The target is a winged helix-turn-helix transcriptional regulator.

Target sequence: MSKKIEISLDEINEYSRALHCPTRWRIIRLLADGNKPTKEIRNHLGEGCHSTGKQNLYYHLSELSSAGIIEMANYREEGGGAPEKVWELAVEQITVDLLKGELKDDCDN

Starting minibinder: SIKILDLKQLKEFYKELNKLLGDGDIDVDDIDDDDIDYYVIRNIFKLAKILKNNKKLKRKILRYLFKMNFTYDFKKREFYVEQ

Modelled complex:
């Protein structure tokens, strides 16, 4: 089923928190090009002018995952190292519906 | 009908959102083209938060803004508006 999310005004705070951060948008852009393990995401962010620490990256990924924007696709294990999460974009589109609620509000005078 | 906003239209939309919000946010000319979608989305969410808490302002602004949905496609990096 297609991951198209309609955001009503009642839901806006949840998605605003996840999408308010420019670093998280860079992560989204990276994942739009294909699934990436955490280490690769960190390396791409470190190539820019604002690298992020390991602790901060986990926080960013957690915020995006909690909002349903990304999800873990699988674990990947490379020759005896600890398993590494591979992330994917879990959403195709969001729609912000500014009209919903006004048409349904009675006695709004 | 559905219309995809190009970069010029997105920058114009960002300026319009700033006027509606009435804050001294970042000038569109200082925004990297790769980041414009982030700033537009952020300001749509700011506007939505204001509208959530003020029904009379909501009605006034929605007539002005254009009474439509704003859709963003994450993979294509495209904004769609319905007219």

All structures here are computed, so every effect on binding is a prediction, not a measurement.

## Candidate 1

In the L47->Y variant, the predicted bond with the target is about as strong as in the parent, meaning the best design so far. On binder helix 2, leucine only grazes target L98, while the larger tyrosine rests against it. The added contact brings no clear benefit, and the swap is dropped.

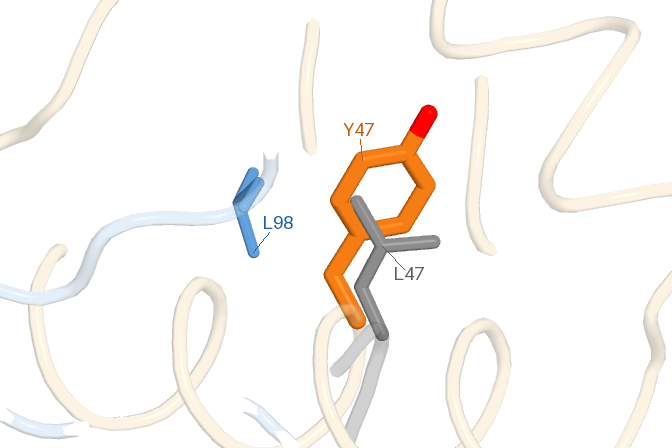
L47->Y beside target L98, with the old side chain gray, the new one orange and the target blue. Here and below, any dashes link polar atoms that lie close in one sampled model; the discussion ignores those that don't recur across predictions.

## Candidate 2

Engagement of the target by the K58->G variant is predicted to stay much the same. Glycine removes the helix 3 side chain that lies against target E102, suggesting that this contact is dispensable. The parent stays.

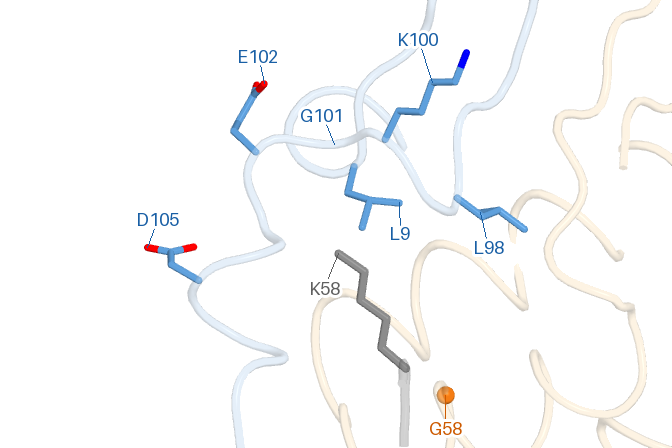
K58->G near target L9, L98 and E102.

## Candidate 3

Once Y72->Q is made, the binder is expected to hold the target more tightly. Both residues, on binder strand 2, touch target W25 and form a backbone hydrogen bond with target I94. Nearby, binder F74 and K75 gain contacts with target E92, and binder D73 no longer sits close to that like charge. The slimmer glutamine may let the neighboring loop settle better. This candidate becomes the parent.

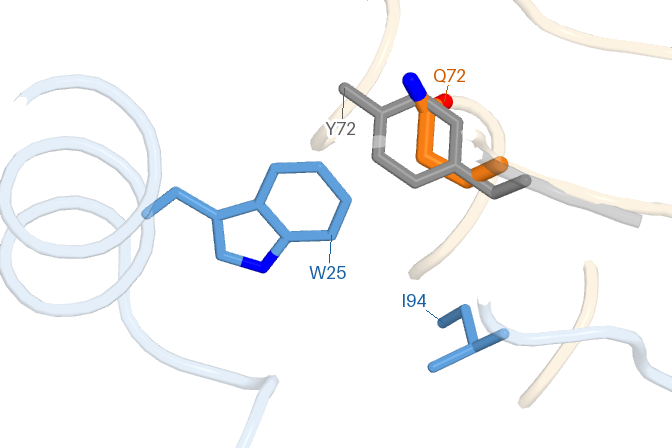
Y72->Q with target W25 and I94.

## Candidate 4

With A48->G in place, predicted binding is about the same as the parent's. Alanine in binder helix 2 sits against target I12, whereas glycine only brushes target L9, I12 and L98. The methyl group seems to contribute little, but A48 stays.

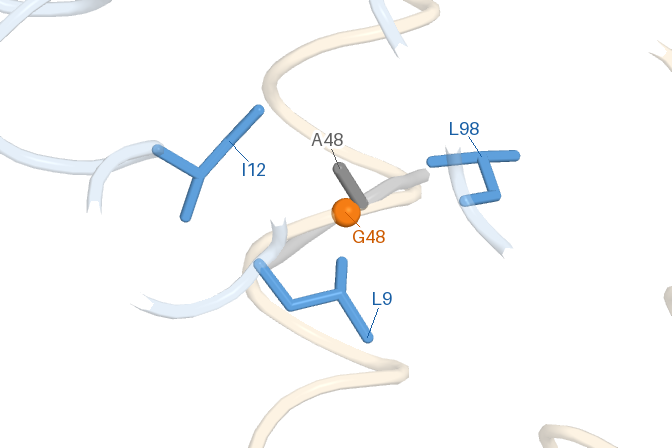
A48->G facing target L9, I12 and L98.

## Candidate 5

Against the parent, I41->M is predicted to leave binding essentially unchanged. Methionine keeps this helix 2 position in contact with target W25 and also reaches target I94. The longer reach makes no clear difference alone, and the swap is not kept here.

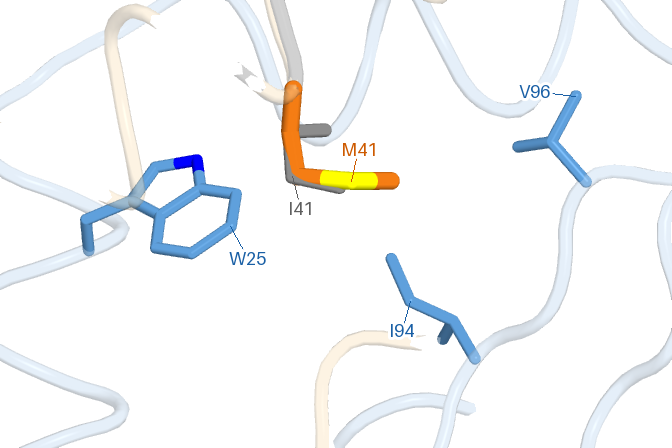
I41->M with target W25, I94 and V96.

## Candidate 6

In the Q72->P variant, the modeled bond with the target is far weaker than in the parent, and the binder cannot be placed reliably. Glutamine pairs its backbone with target I94. Proline lacks an amide hydrogen and fits strands poorly, so it probably disrupts that pairing. Q72 stays.

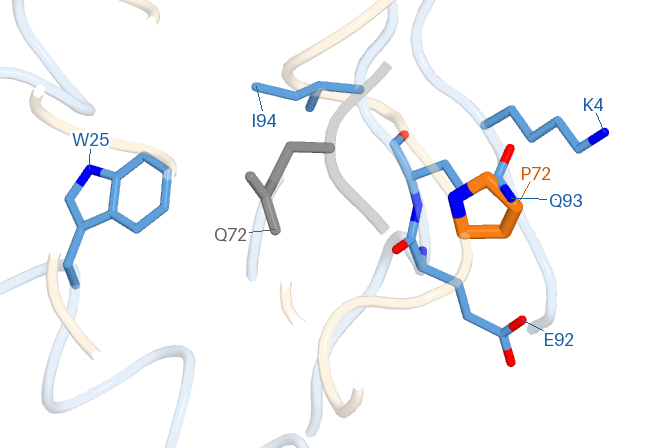
Q72->P laid onto the parent's pose, near target W25 and I94.

## Candidate 7

Engagement by the variant carrying D35->E, D37->E and K55->Y is predicted to hold roughly steady. On binder helix 2, position 35 loses its salt bridge to target R29, while position 37 keeps its own but leaves target W25. Position 55 in helix 3 makes no lasting contact either way. One acid facing R29 may suffice here. The parent is retained.

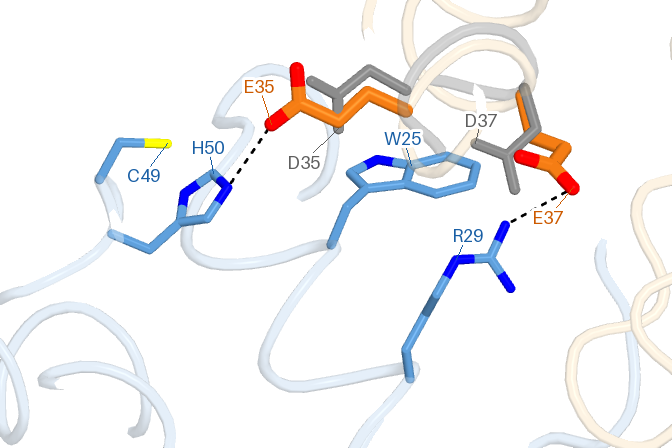
D35->E and D37->E near target W25 and R29.

## Candidate 8

Once D34->E, I41->M and N69->K are made, the binder is predicted to grip more tightly. In helix 2, D34 only skims target R29, whereas E34 forms a backbone hydrogen bond to it. Binder M41 again reaches target I94. On strand 2, K69 keeps the contacts with target T95 and D97 and adds a salt bridge to target E6. Binder R77 also gains a salt bridge, with target D33.

Since I41->M is neutral alone, the new polar contacts are a plausible cause, but no single swap can be credited. All three pass into the new parent.

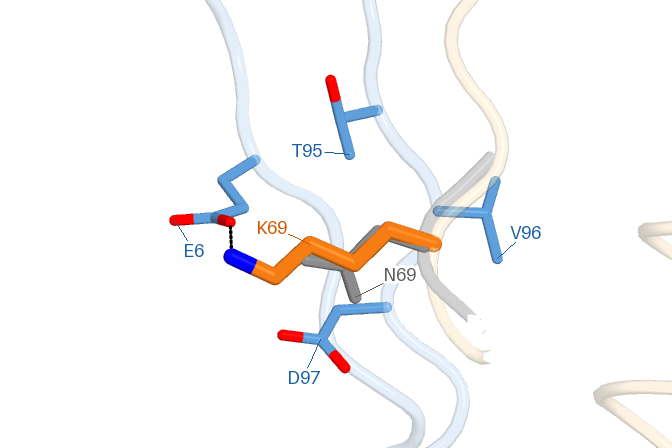
N69->K with target E6, T95 and D97.

## Candidate 9

With N43->L in place, computed binding is far weaker than the parent's. Neither residue at this helix 2 position has a stable target contact, so direct contacts do not explain the drop. Binder M41 loses target I94, and binder F45 loses target I7 and V96, which may reflect a shifted helix. N43 stays.

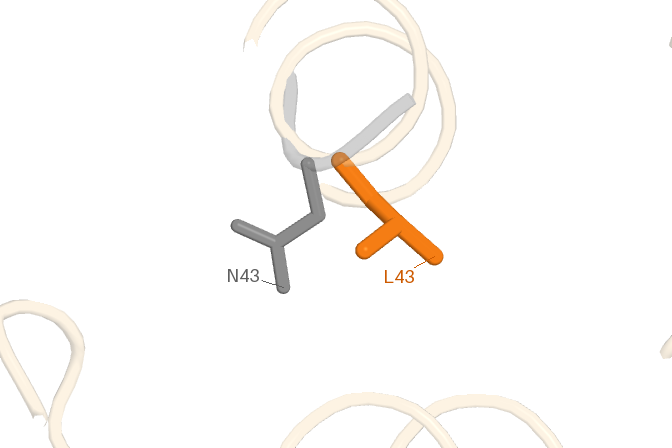
N43->L, with no target residue close enough to draw.

## Candidate 10

Against the parent, E34->A, I44->P and K52->Y are predicted to make a poorer binder. All lie in helix 2. A34 loses the hydrogen bond to target R29, P44 still touches target V96, and Y52 adds target D10, L103 and K104 to the existing L9 contact. Proline may distort the helix enough to outweigh those gains, though its effect is not isolated. None is kept.

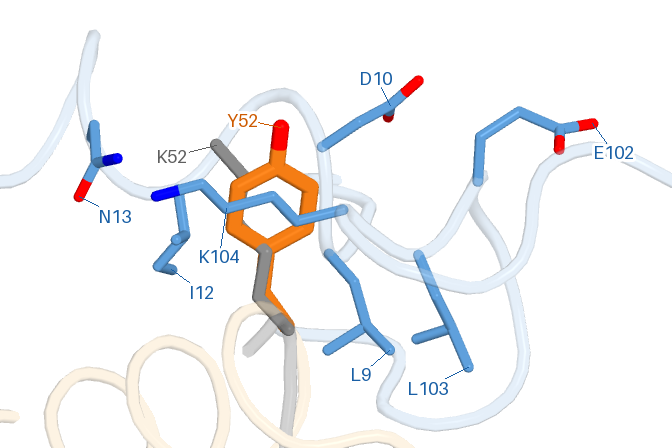
K52->Y among target L9, D10, L103 and K104.

## Candidate 11

In the variant with K69->N, Q72->I and K75->H, the predicted bond is weaker than in the parent. Binder N69 gives up the salt bridge to target E6, while I72 preserves glutamine's contacts. In the binder loop, H75 meets target A32 instead of L89 and E92. Removing two lysines near target acids may be the cost. The parent stands.

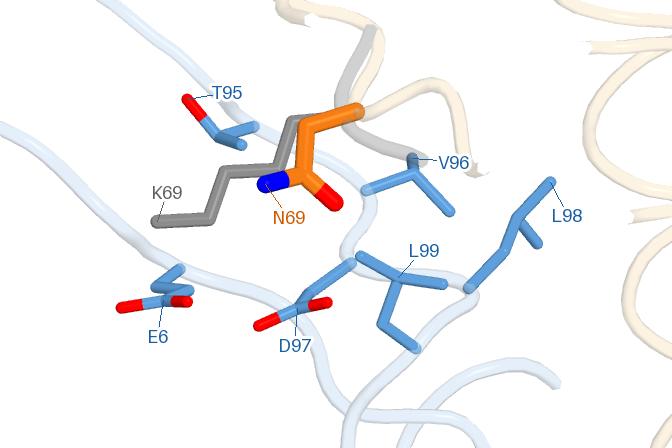
K69->N with target E6, T95 and D97.

## Candidate 12

Engagement by the variant combining Y38->P, K49->L and R77->D is predicted to wane sharply. Binder Y38 hydrogen-bonds to the backbone of target H20 and lies against H20, C21, P22 and W25, whereas proline touches only target R29. Binder L49 cannot keep the hydrogen bond to target S16. On strand 3, D77 loses target R29 and the salt bridge to D33. Any of these losses could matter, and all three swaps are discarded.

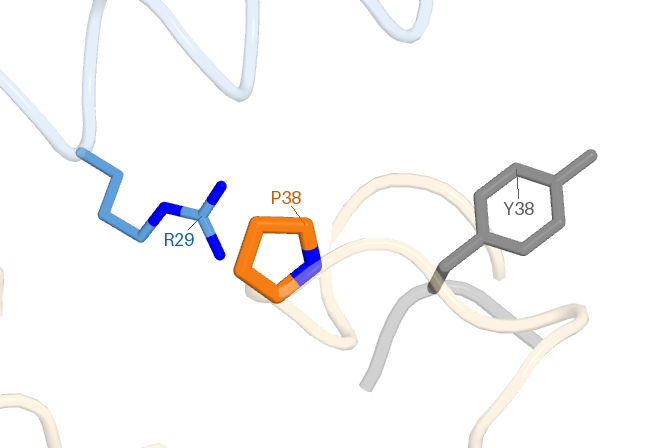
Y38->P near target R29, with the parent laid onto the new pose.

## Candidate 13

Once D35->G, Y38->K and F74->R are made, the binder is expected to bind far more loosely, and no dependable complex emerges. The swaps remove the acid bridging target R26 and R29, the ring covering target H20 and P22, and the loop ring nestled among target W25, I28, V91 and I94. Positive charges probably suit those largely nonpolar sites poorly. The parent stays.

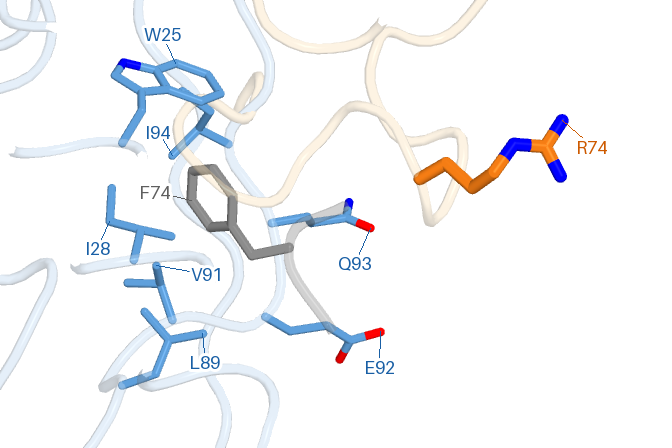
F74->R laid onto the parent's pose, among target W25, I28, V91 and I94.

## Candidate 14

With I44->F, K49->R and F74->Y in place, predicted binding is far weaker than the parent's. Binder F44 adds target L98 to its V96 contact, and R49 keeps the hydrogen bond to target S16. Binder Y74 keeps its backbone pairing and gains target L89, but loses W25 and V91. The hydroxyl may fit this pocket badly, or F44 may crowd the interface. None carries forward.

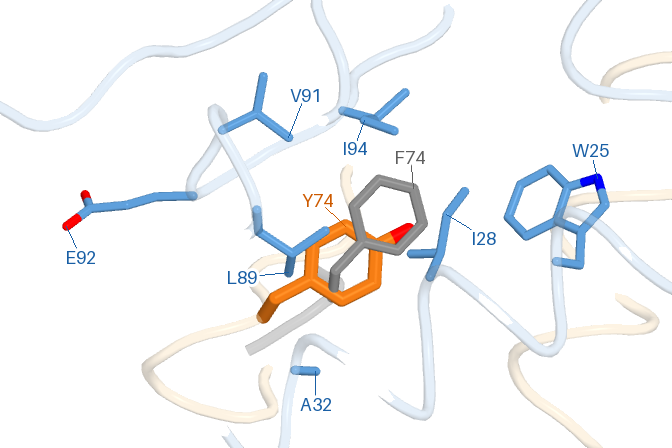
F74->Y among target W25, I28, L89 and V91.

## Candidate 15

Against the parent, E34->Y, L51->K and T71->Y are predicted to yield a poorer binder. Binder Y34 retains the backbone hydrogen bond to target R29. In helix 2, K51 loses leucine's nonpolar contact with target L98, and on strand 2, Y71 still touches target Q93 and T95 but loses threonine's hydrogen bond to T95. Either loss could contribute, and the swaps are dropped.

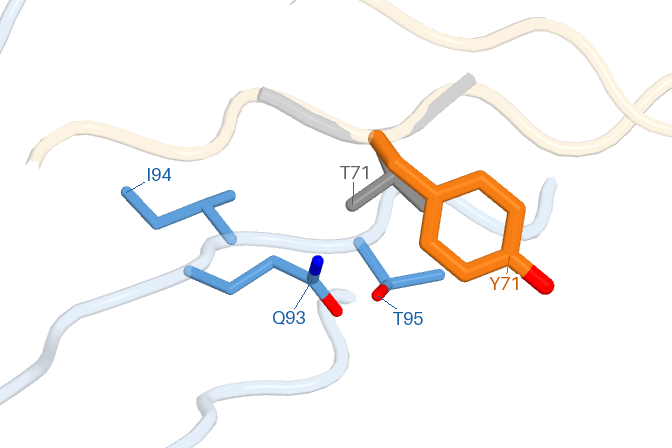
T71->Y across from target Q93, I94 and T95.

## Candidate 16

In the variant with D35->Q, A48->Y and K58->V, the modeled bond is weaker than in the parent. Neutral Q35 forfeits the salt bridges to target R26 and R29, and binder V58 loses only glancing contacts. Binder Y48 spreads from target I12 to L9, V96 and L98, while binder M68 loses its backbone bond to L98. Lost charge or crowding could be responsible. The parent stays.

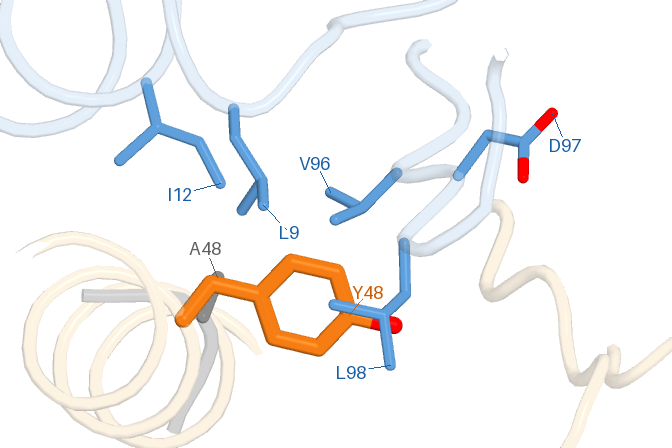
A48->Y among target L9, I12, V96 and L98.

## The resulting design

Candidate 8 is the best design overall, carrying D34->E, I41->M, N69->K and Y72->Q. It is predicted to bind better than the start, with a confidently modeled interface.

Final sequence: SIKILDLKQLKEFYKELNKLLGDGDIDVDDIDDEDIDYYVMRNIFKLAKILKNNKKLKRKILRYLFKMKFTQDFKKREFYVEQ

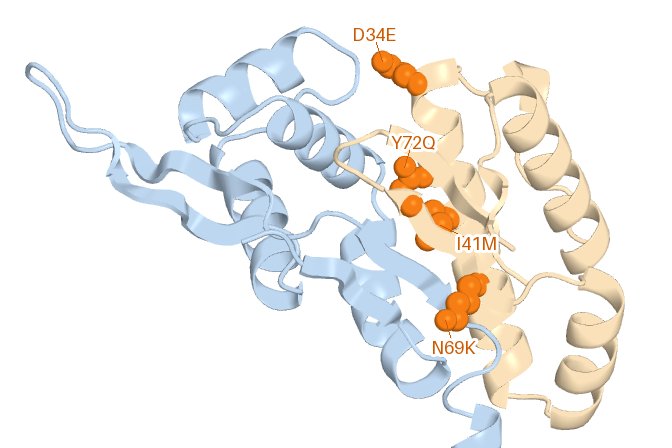
The final complex, with the target pale blue, the binder pale orange and the changed side chains as orange spheres.

## What the target wants

The predictions favor a binder whose strand 2 and following loop pair with the backbone of target E92, I94, V96 and L98. Along that binder strand, glutamine does better than tyrosine at 72, and the best design has lysine at 69 facing target E6 and threonine at 71 bonding to target T95.

Nonpolar contact rests on binder Y38 by target P22 and W25, F45 by target I12 and L19, L51 on target L98, and F74 by target W25 and I28. F45 is never varied, and the others change only in groups, so their roles are inferred. At the rim, the models favor binder acids at 35 and 37 near target R29, and arginine at 77 near target D33.

The predictions argue against proline in the pairing strand and leucine at binder 43, despite that position's lack of target contact. Less certainly, they disfavor proline in helix 2 and charged or polar replacements at 38, 51 and 74. Extra bulk that merely adds contacts brings no reliable predicted gain.